# Fitting a nanobody to a TipAS antibiotic-recognition domain-containing protein

The target, a TipAS antibiotic-recognition domain-containing protein, posed a problem of mixed chemistry. Its largely helical site placed aromatic and aliphatic side chains among charged ones, so a nanobody had to cover greasy surface without burying unpaired charges.

Target sequence: MSTEERQFTPEEEEYIRGCWDRTITKLVELFDGKTATDDPRALDTLAEHHGWIMEYWPIDFDMYIELGRFYVAFPEPYARFEAFRTGLADYVAEIVEAYARERRPQ

Starting nanobody: EVQLVESGGGLVQPGGSLRLSCAASGYISSLFLMGWYRQAPGKGREFVAAIFRTGSTYYADSVKGRFTISRDNSKNTVYLQMNSLRAEDTAVYYCAAADVSSTELQYWGQGTQVTVSS

Predicted starting complex, target first:
Amino acid sequence: MSTEERQFTPEEEEYIRGCWDRTITKLVELFDGKTATDDPRALDTLAEHHGWIMEYWPIDFDMYIELGRFYVAFPEPYARFEAFRTGLADYVAEIVEAYARERRPQ
Amino acid sequence: EVQLVESGGGLVQPGGSLRLSCAASGYISSLFLMGWYRQAPGKGREFVAAIFRTGSTYYADSVKGRFTISRDNSKNTVYLQMNSLRAEDTAVYYCAAADVSSTELQYWGQGTQVTVSS
């Protein structure tokens, strides 16, 4: 089996795309509903997303938190959130920090 | 549109060392994480090491203390220094990168063979 052909299957690609779509949809709904950034629904949204990406790319809690911080620190990913809603990137940044405080495994 | 190219694999004796390189090109500004996975014949893909754009590093327990991941941002290149190699390290090593703005894990290199002869 050629290592050059190690790619996601069409089913894996569709599942991964669906995970992102579901996560973004929930974040926009929370934002539009003015849900507090430390609300369990907001934190569960990140936990669910982390659980889904672990199936394909194992990253631990600290790696996942750094992922979230990257999204709000770098211009390109920041702009992608802002394209959904003005202020969404900063809203998600607050959720990431609340998640880091309240959901760290021990 | 990101391309990852691995190099540095080869045949080495147990206890030896190799350094793998992974050069990234294309639209790399949204990559936040680069790392290494490996796959031995007939086995599943196993996480080896990862490095964030911030410089933070993570390792599988099986390689801690023996492998070191590093990054040269000026060349968009990630390295894996592998010391104290063992037969169980024999595998194809793949560079991987994540752009999480649309798909969590999209980019894989072609792989480079590492063989530790026992």
């Amino acid at each position: 089996m050629s290592t050059e052909e190690r790619q996601f299957t069409p089913e894996e690609e569709e599942y991964i795309r669906g995970c992102w779509d579901r996560t973004i949809t929930k974040l926009v709904e929370l934002f539009d509903g003015k849900t507090a950034t430390d609300d369990p629904r907001a934190l569960d949204t990140l936990a669910e997303h982390h659980g889904w990406i672990m199936e394909y790319w194992p990253i631990d809690f600290d790696m996942y938190i750094e992922l979230g911080r990257f999204y709000v620190a770098f211009p390109e990913p920041y702009a992608r959130f802002e394209a959904f809603r003005t202020g969404l990137a900063d809203y998600v940044a607050e959720i990431v920090e609340a998640y880091a405080r309240e959901r760290r495994p021990q | 549109e990101v391309q990852l190219v691995e190099s540095g694999g080869g045949l080495v004796q147990p206890g030896g060392s190799l350094r793998l390189s992974c050069a990234a090109s294309g639209y790399i500004s949204s990559l936040f994480l680069m790392g290494w996975y490996r796959q031995a014949p007939g086995k599943g893909r196993e996480f080896v090491a990862a490095i964030f754009r911030t410089g933070s590093t993570y390792y599988a327990d099986s390689v801690k203390g023996r492998f070191t991941i590093s990054r040269d941002n000026s060349k968009n290149t990630v390295y894996l220094q592998m010391n104290s190699l063992r037969a169980e390290d024999t595998a194809v090593y793949y560079c991987a990168a994540a752009d999480v703005s649309s798909t969590e894990l999209q980019y894989w290199g072609q792989g480079t063979q590492v063989t530790v002869s026992s």

All structures and outcomes were computed, not measured, with each effect on binding taken from a computational interface score. Residues are numbered sequentially along each chain, not by an antibody scheme. Each mutant was built from and compared with the incumbent, the best design so far.

## F32R/T103N

The first mutant was expected to be a weaker binder than the start. It traded an aromatic ring in CDR1 for a positive charge and put an amide in CDR3. Neither design docked reliably, so contacts offered no explanation.

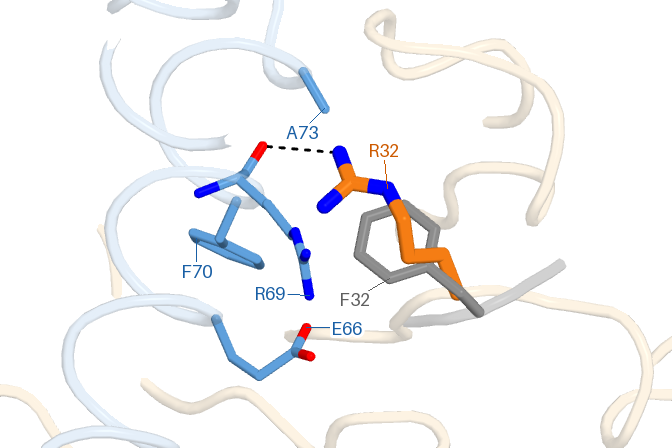
F32R near target E66, R69 and F70, with the old binder overlaid on the new pose, the old side chain gray, the new one orange and target residues blue. Throughout, dashed lines are the polar contacts of just the one model drawn; some don't hold up in repeat predictions, and the text doesn't count them.

## F52M/S102Y

These mutations left predicted binding about the same. CDR2 lost a ring and CDR3 gained one, but the binding mode remained uncertain and the start was kept.

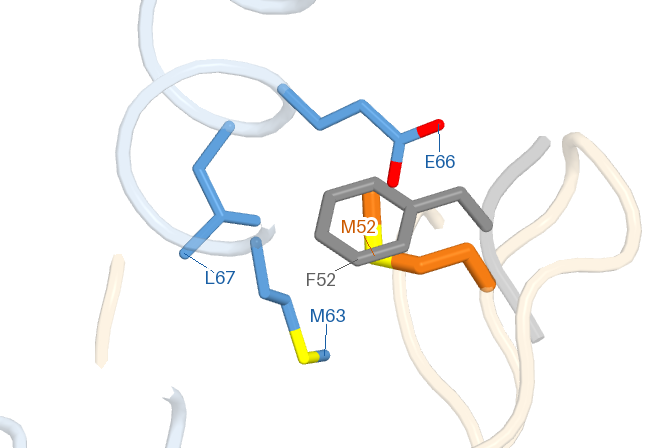
F52M near target M63, E66 and L67.

## I28T/S56G

This pair was computed to be unfavorable. It made CDR1 more polar and removed a hydroxyl from CDR2, with no dependable pose to reveal which mattered.

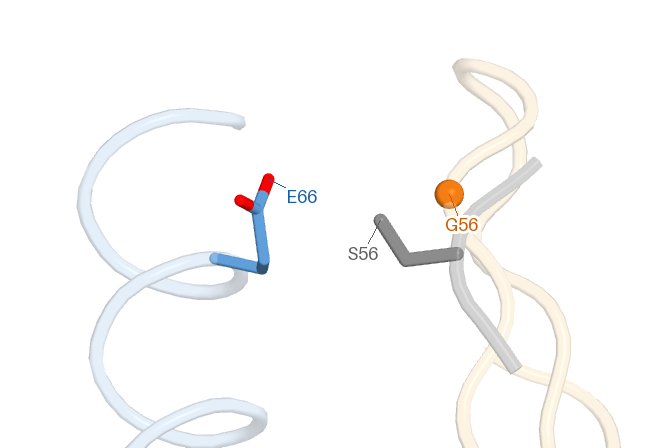
S56G near target E66.

## S30K/Y58R/A98I/S101A

The score barely distinguished this mutant from the incumbent. It added positive charge to CDR1 and CDR2 and hydrophobic character to CDR3, yet found no settled placement and was not kept.

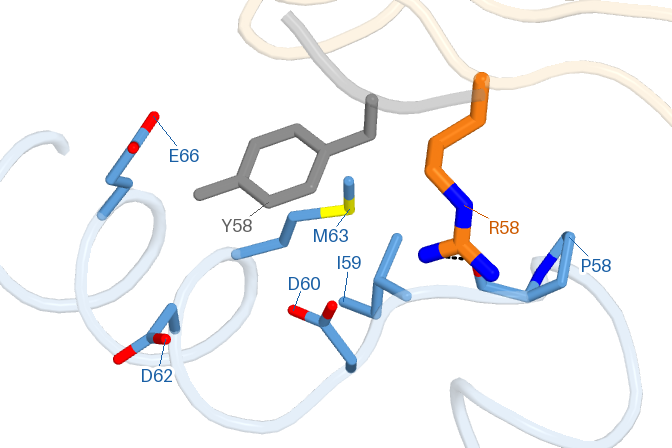
Y58R near target P58, D60, D62 and M63.

## F32I/F52L/Y58E/E104N

This combination was predicted to impair binding. It stripped aromatic rings from CDR1 and CDR2 and moved a negative charge from CDR3 to CDR2. The uncertain docking left the cause open.

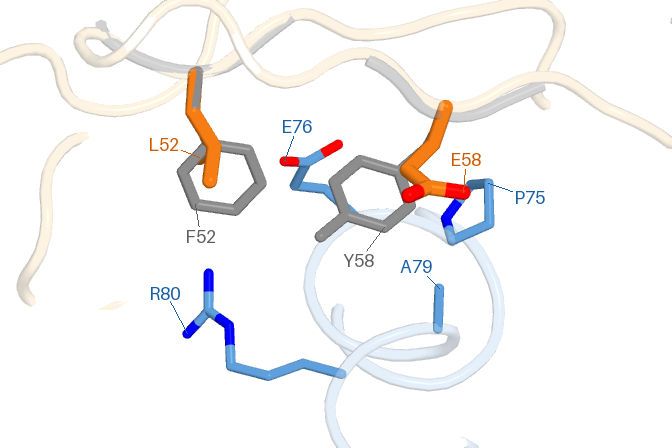
Y58E and F52L near target P75, E76 and R80, with the old binder overlaid on the new pose.

## L33K/A98I

The mutant was inferior by the score. A CDR1 leucine became charged and a CDR3 alanine grew bulkier, again without a trustworthy pose to interpret.

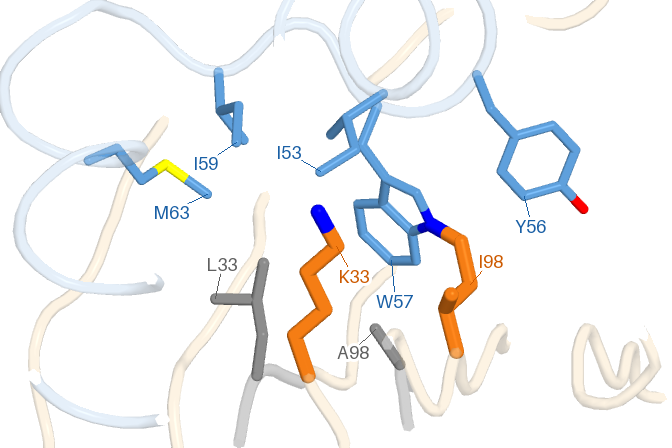
L33K and A98I near target I53, Y56, W57 and I59.

## Y58K/L105K

These lysines were predicted to improve binding, and the mutant became the incumbent. A credible pose emerged, with binder K58 in CDR2 lying against target M63 and binder K105 in CDR3 grazing target R17. Added positive charge may have suited this acidic target, although neither lysine formed a salt bridge and neither was tested alone.

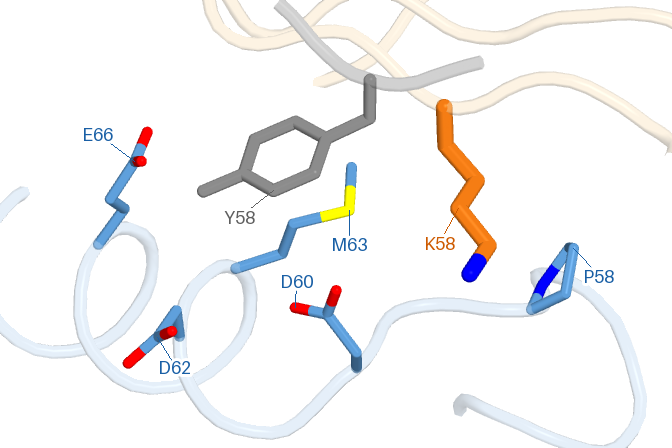
Y58K near target D60, D62, M63 and E66.

## F32S/T57L

A weaker binder was expected from this pair. In the incumbent, binder F32 rested on target L67 and F70, while binder T57 only brushed target M63. The mutant lost its defined pose, plausibly because serine could not cover the hydrophobic patch beneath the ring.

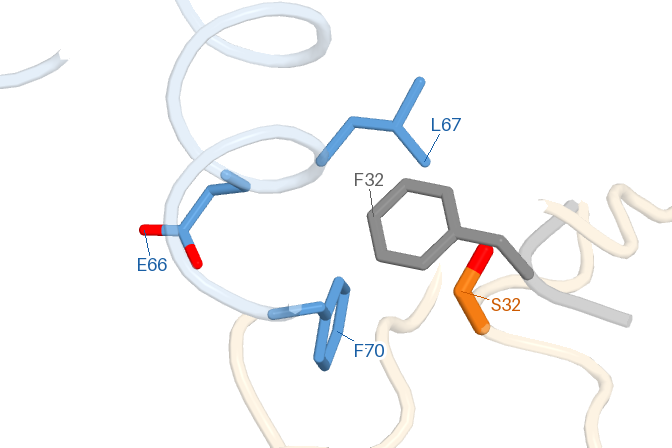
F32S near target E66, L67 and F70.

## A96F/E104D

These CDR3 mutations were computed to be unfavorable. Binder A96 had sat against target W57, and binder E104 had lightly touched target I16 and W20. Docking became unreliable again, perhaps because phenylalanine crowded a space suited to a methyl group, though the shortened acid could also have contributed.

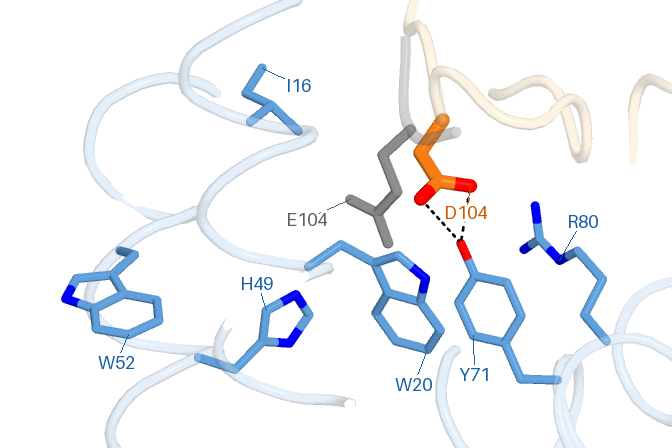
E104D near target I16, W20, H49 and W52.

## F52S/R53W

This CDR2 mutant was expected to be a much stronger binder and took over as incumbent. Binder F52 had lain against target I59, M63 and E66, whereas serine hydrogen-bonded to E66. Binder R53 had contacted target F70, and tryptophan covered both F70 and F74. Binder L33 also reached target I59, while binder K58 left target M63.

The pair seemed to match the surface better, offering a hydroxyl to a carboxylate and a broad ring to aromatic neighbors.

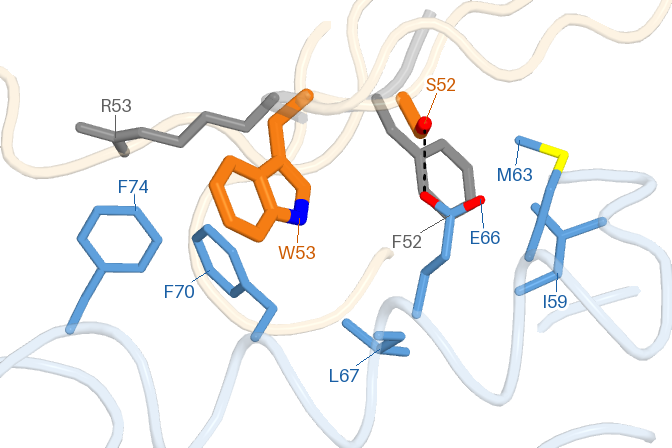
F52S and R53W near target M63, E66, F70 and F74.

## S52G/K58Y

Predicted binding fell sharply with these mutations. Glycine gave up the hydrogen bond from binder S52 to target E66. Binder K58 had rested on target P58, but tyrosine only skimmed target D60. Binder A50 and Q106 also lost their contacts with target W57. New packing by binder L33 and T54 apparently could not compensate for losses on both the acid and the tryptophan.

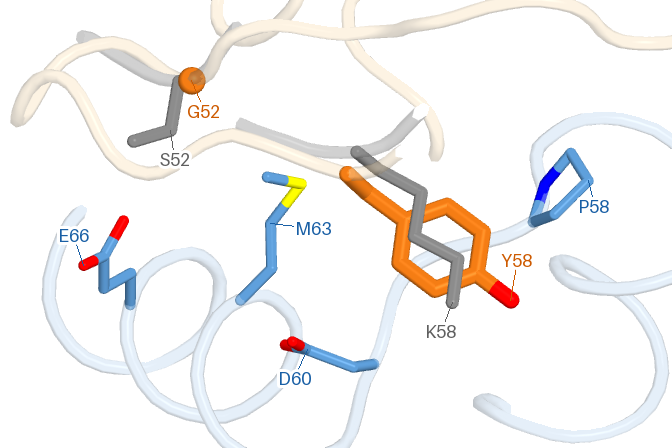
K58Y and S52G near target P58, D60 and E66.

## A50V/A98F

The mutant was superior by the score and was carried forward. Binder V50 in CDR2 kept the alanine's contact with target W57 and added M63. In CDR3, binder A98 had no consistent partner, whereas phenylalanine nestled among target I16, I53, W57 and L67. Binder E104 also gained a hydrogen bond to target H49 and packing against Y71. Fuller coverage of hydrophobic surface was the likely benefit.

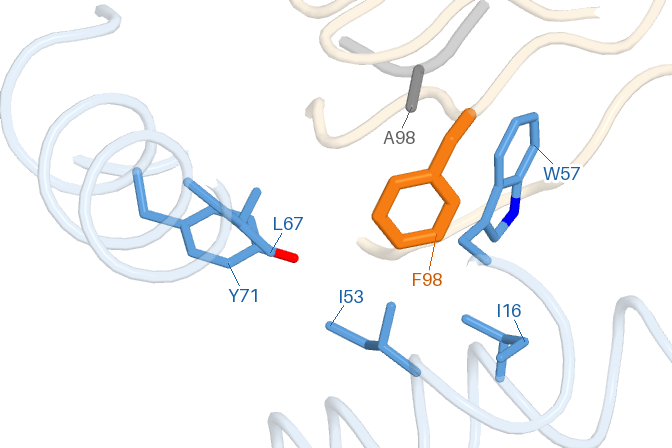
A98F near target I16, I53, W57 and L67.

## S56R/T103S

This pair was computed to be roughly neutral, and the incumbent stayed. Binder S56 had touched target M63 and hydrogen-bonded to E66. Arginine retained M63, reached target D62 and formed a salt bridge with E66, which binder T54 now engaged too. Meanwhile, binder position 103 exchanged packing on target R17 for a glancing contact with R80. Gains and losses may have cancelled.

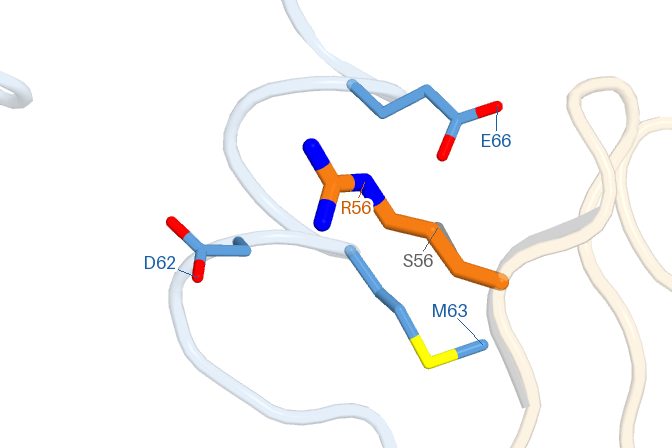
S56R near target D62, M63 and E66.

## S29E/F32L

These CDR1 mutations were predicted to impair binding. Binder S29 had barely reached target E76, and glutamate lay against target F74 instead. Leucine at binder position 32 kept target L67 and F70 but lost the ring's contact with E66, although binder T54 gained one. Reduced coverage, or a carboxylate beside an aromatic face, could explain the decline.

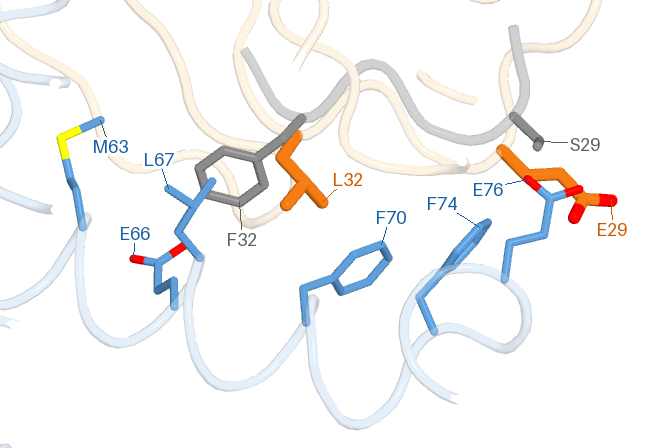
F32L and S29E near target E66, L67, F70 and F74.

## W53R/S56G/F98A/S101V

The score ranked this mutant as inferior. Binder R53 still contacted target F70, but G56 lacked the serine's hydrogen bond to target E66, and A98 kept only target W57 from the phenylalanine's pocket. Binder V101 packed against target P77 and R80, where serine had only grazed E76 and P77.

Hydrogen bonds from binder S102 to target R80 and from binder E104 to target H49 also vanished, while binder T54 gained one to target E66. No single mutation could be blamed.

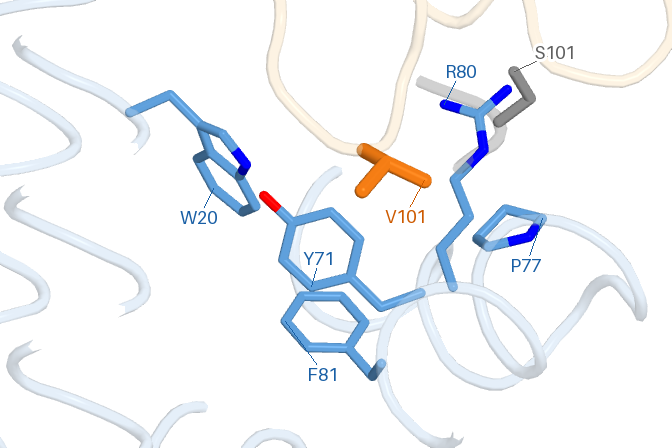
S101V near target Y71, P77 and R80, with the old binder overlaid on the new pose.

## S56R/F98A/T103S/K105L

This combination was computed to be favorable and became the incumbent, with a shifted pose. Binder R56 again replaced a hydrogen bond to target E66 with a salt bridge, and binder S103 added target W20 to the threonine's contact with R17. Binder A98 retained only target W57, but L105 settled among target W52, I53, Y56 and W57, where lysine had lacked a stable partner. Binder D99 paired with target R80, while binder V100 lost packing on target F70 and Y71.

Because S56R/T103S alone had been neutral, the gain appeared to require one or both of the reversions, F98A and K105L. Leucine may have taken over the hydrophobic role of the phenylalanine.

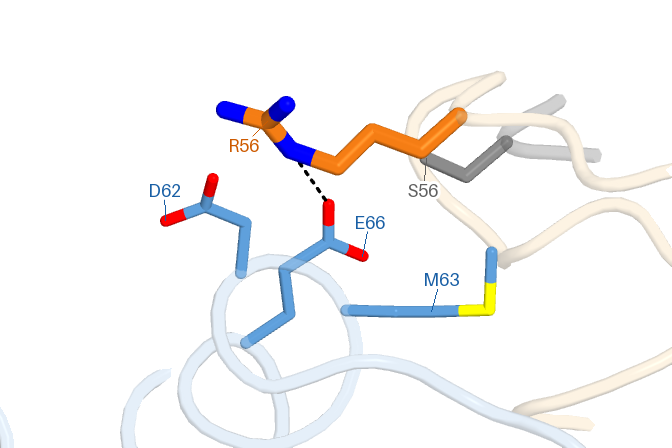
S56R near target D62, M63 and E66.

## What the target wanted from a binder

That last mutant was the best overall, with a confidently modelled interface and far stronger predicted binding than the start. It carried A50V/F52S/R53W/S56R/Y58K/T103S.

Final nanobody: EVQLVESGGGLVQPGGSLRLSCAASGYISSLFLMGWYRQAPGKGREFVAVISWTGRTKYADSVKGRFTISRDNSKNTVYLQMNSLRAEDTAVYYCAAADVSSSELQYWGQGTQVTVSS

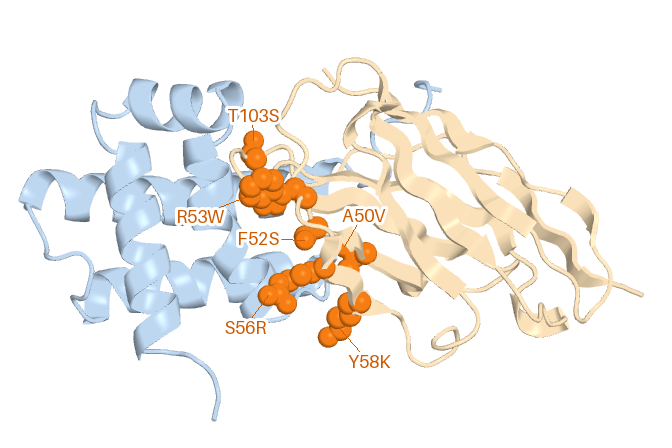
The whole final complex, with the target pale blue, the binder pale orange and side chains that differ from the start as orange spheres.

The predictions favored nonpolar contact around target W57, supplied by binder L33, Y37, V50, a small A96, A98 and L105. They favored aromatic rings at binder positions 32 and 53, covering target L67, F70 and F74 between them. Target E66 was well served by the hydroxyls of binder S52 and T54, with R56 as a salt-bridge partner. Binder K58 rested on target P58, and binder D99 and S101 met target R80 with a carboxylate and a hydroxyl.

Mutations were always tested in groups, so the cautions are tentative. The predictions argued against losing the ring at binder position 32, placing glycine at 52 or 56, and adding bulk at 96. Phenylalanine at binder position 98 depended on context, since the best design did without it and placed leucine at 105.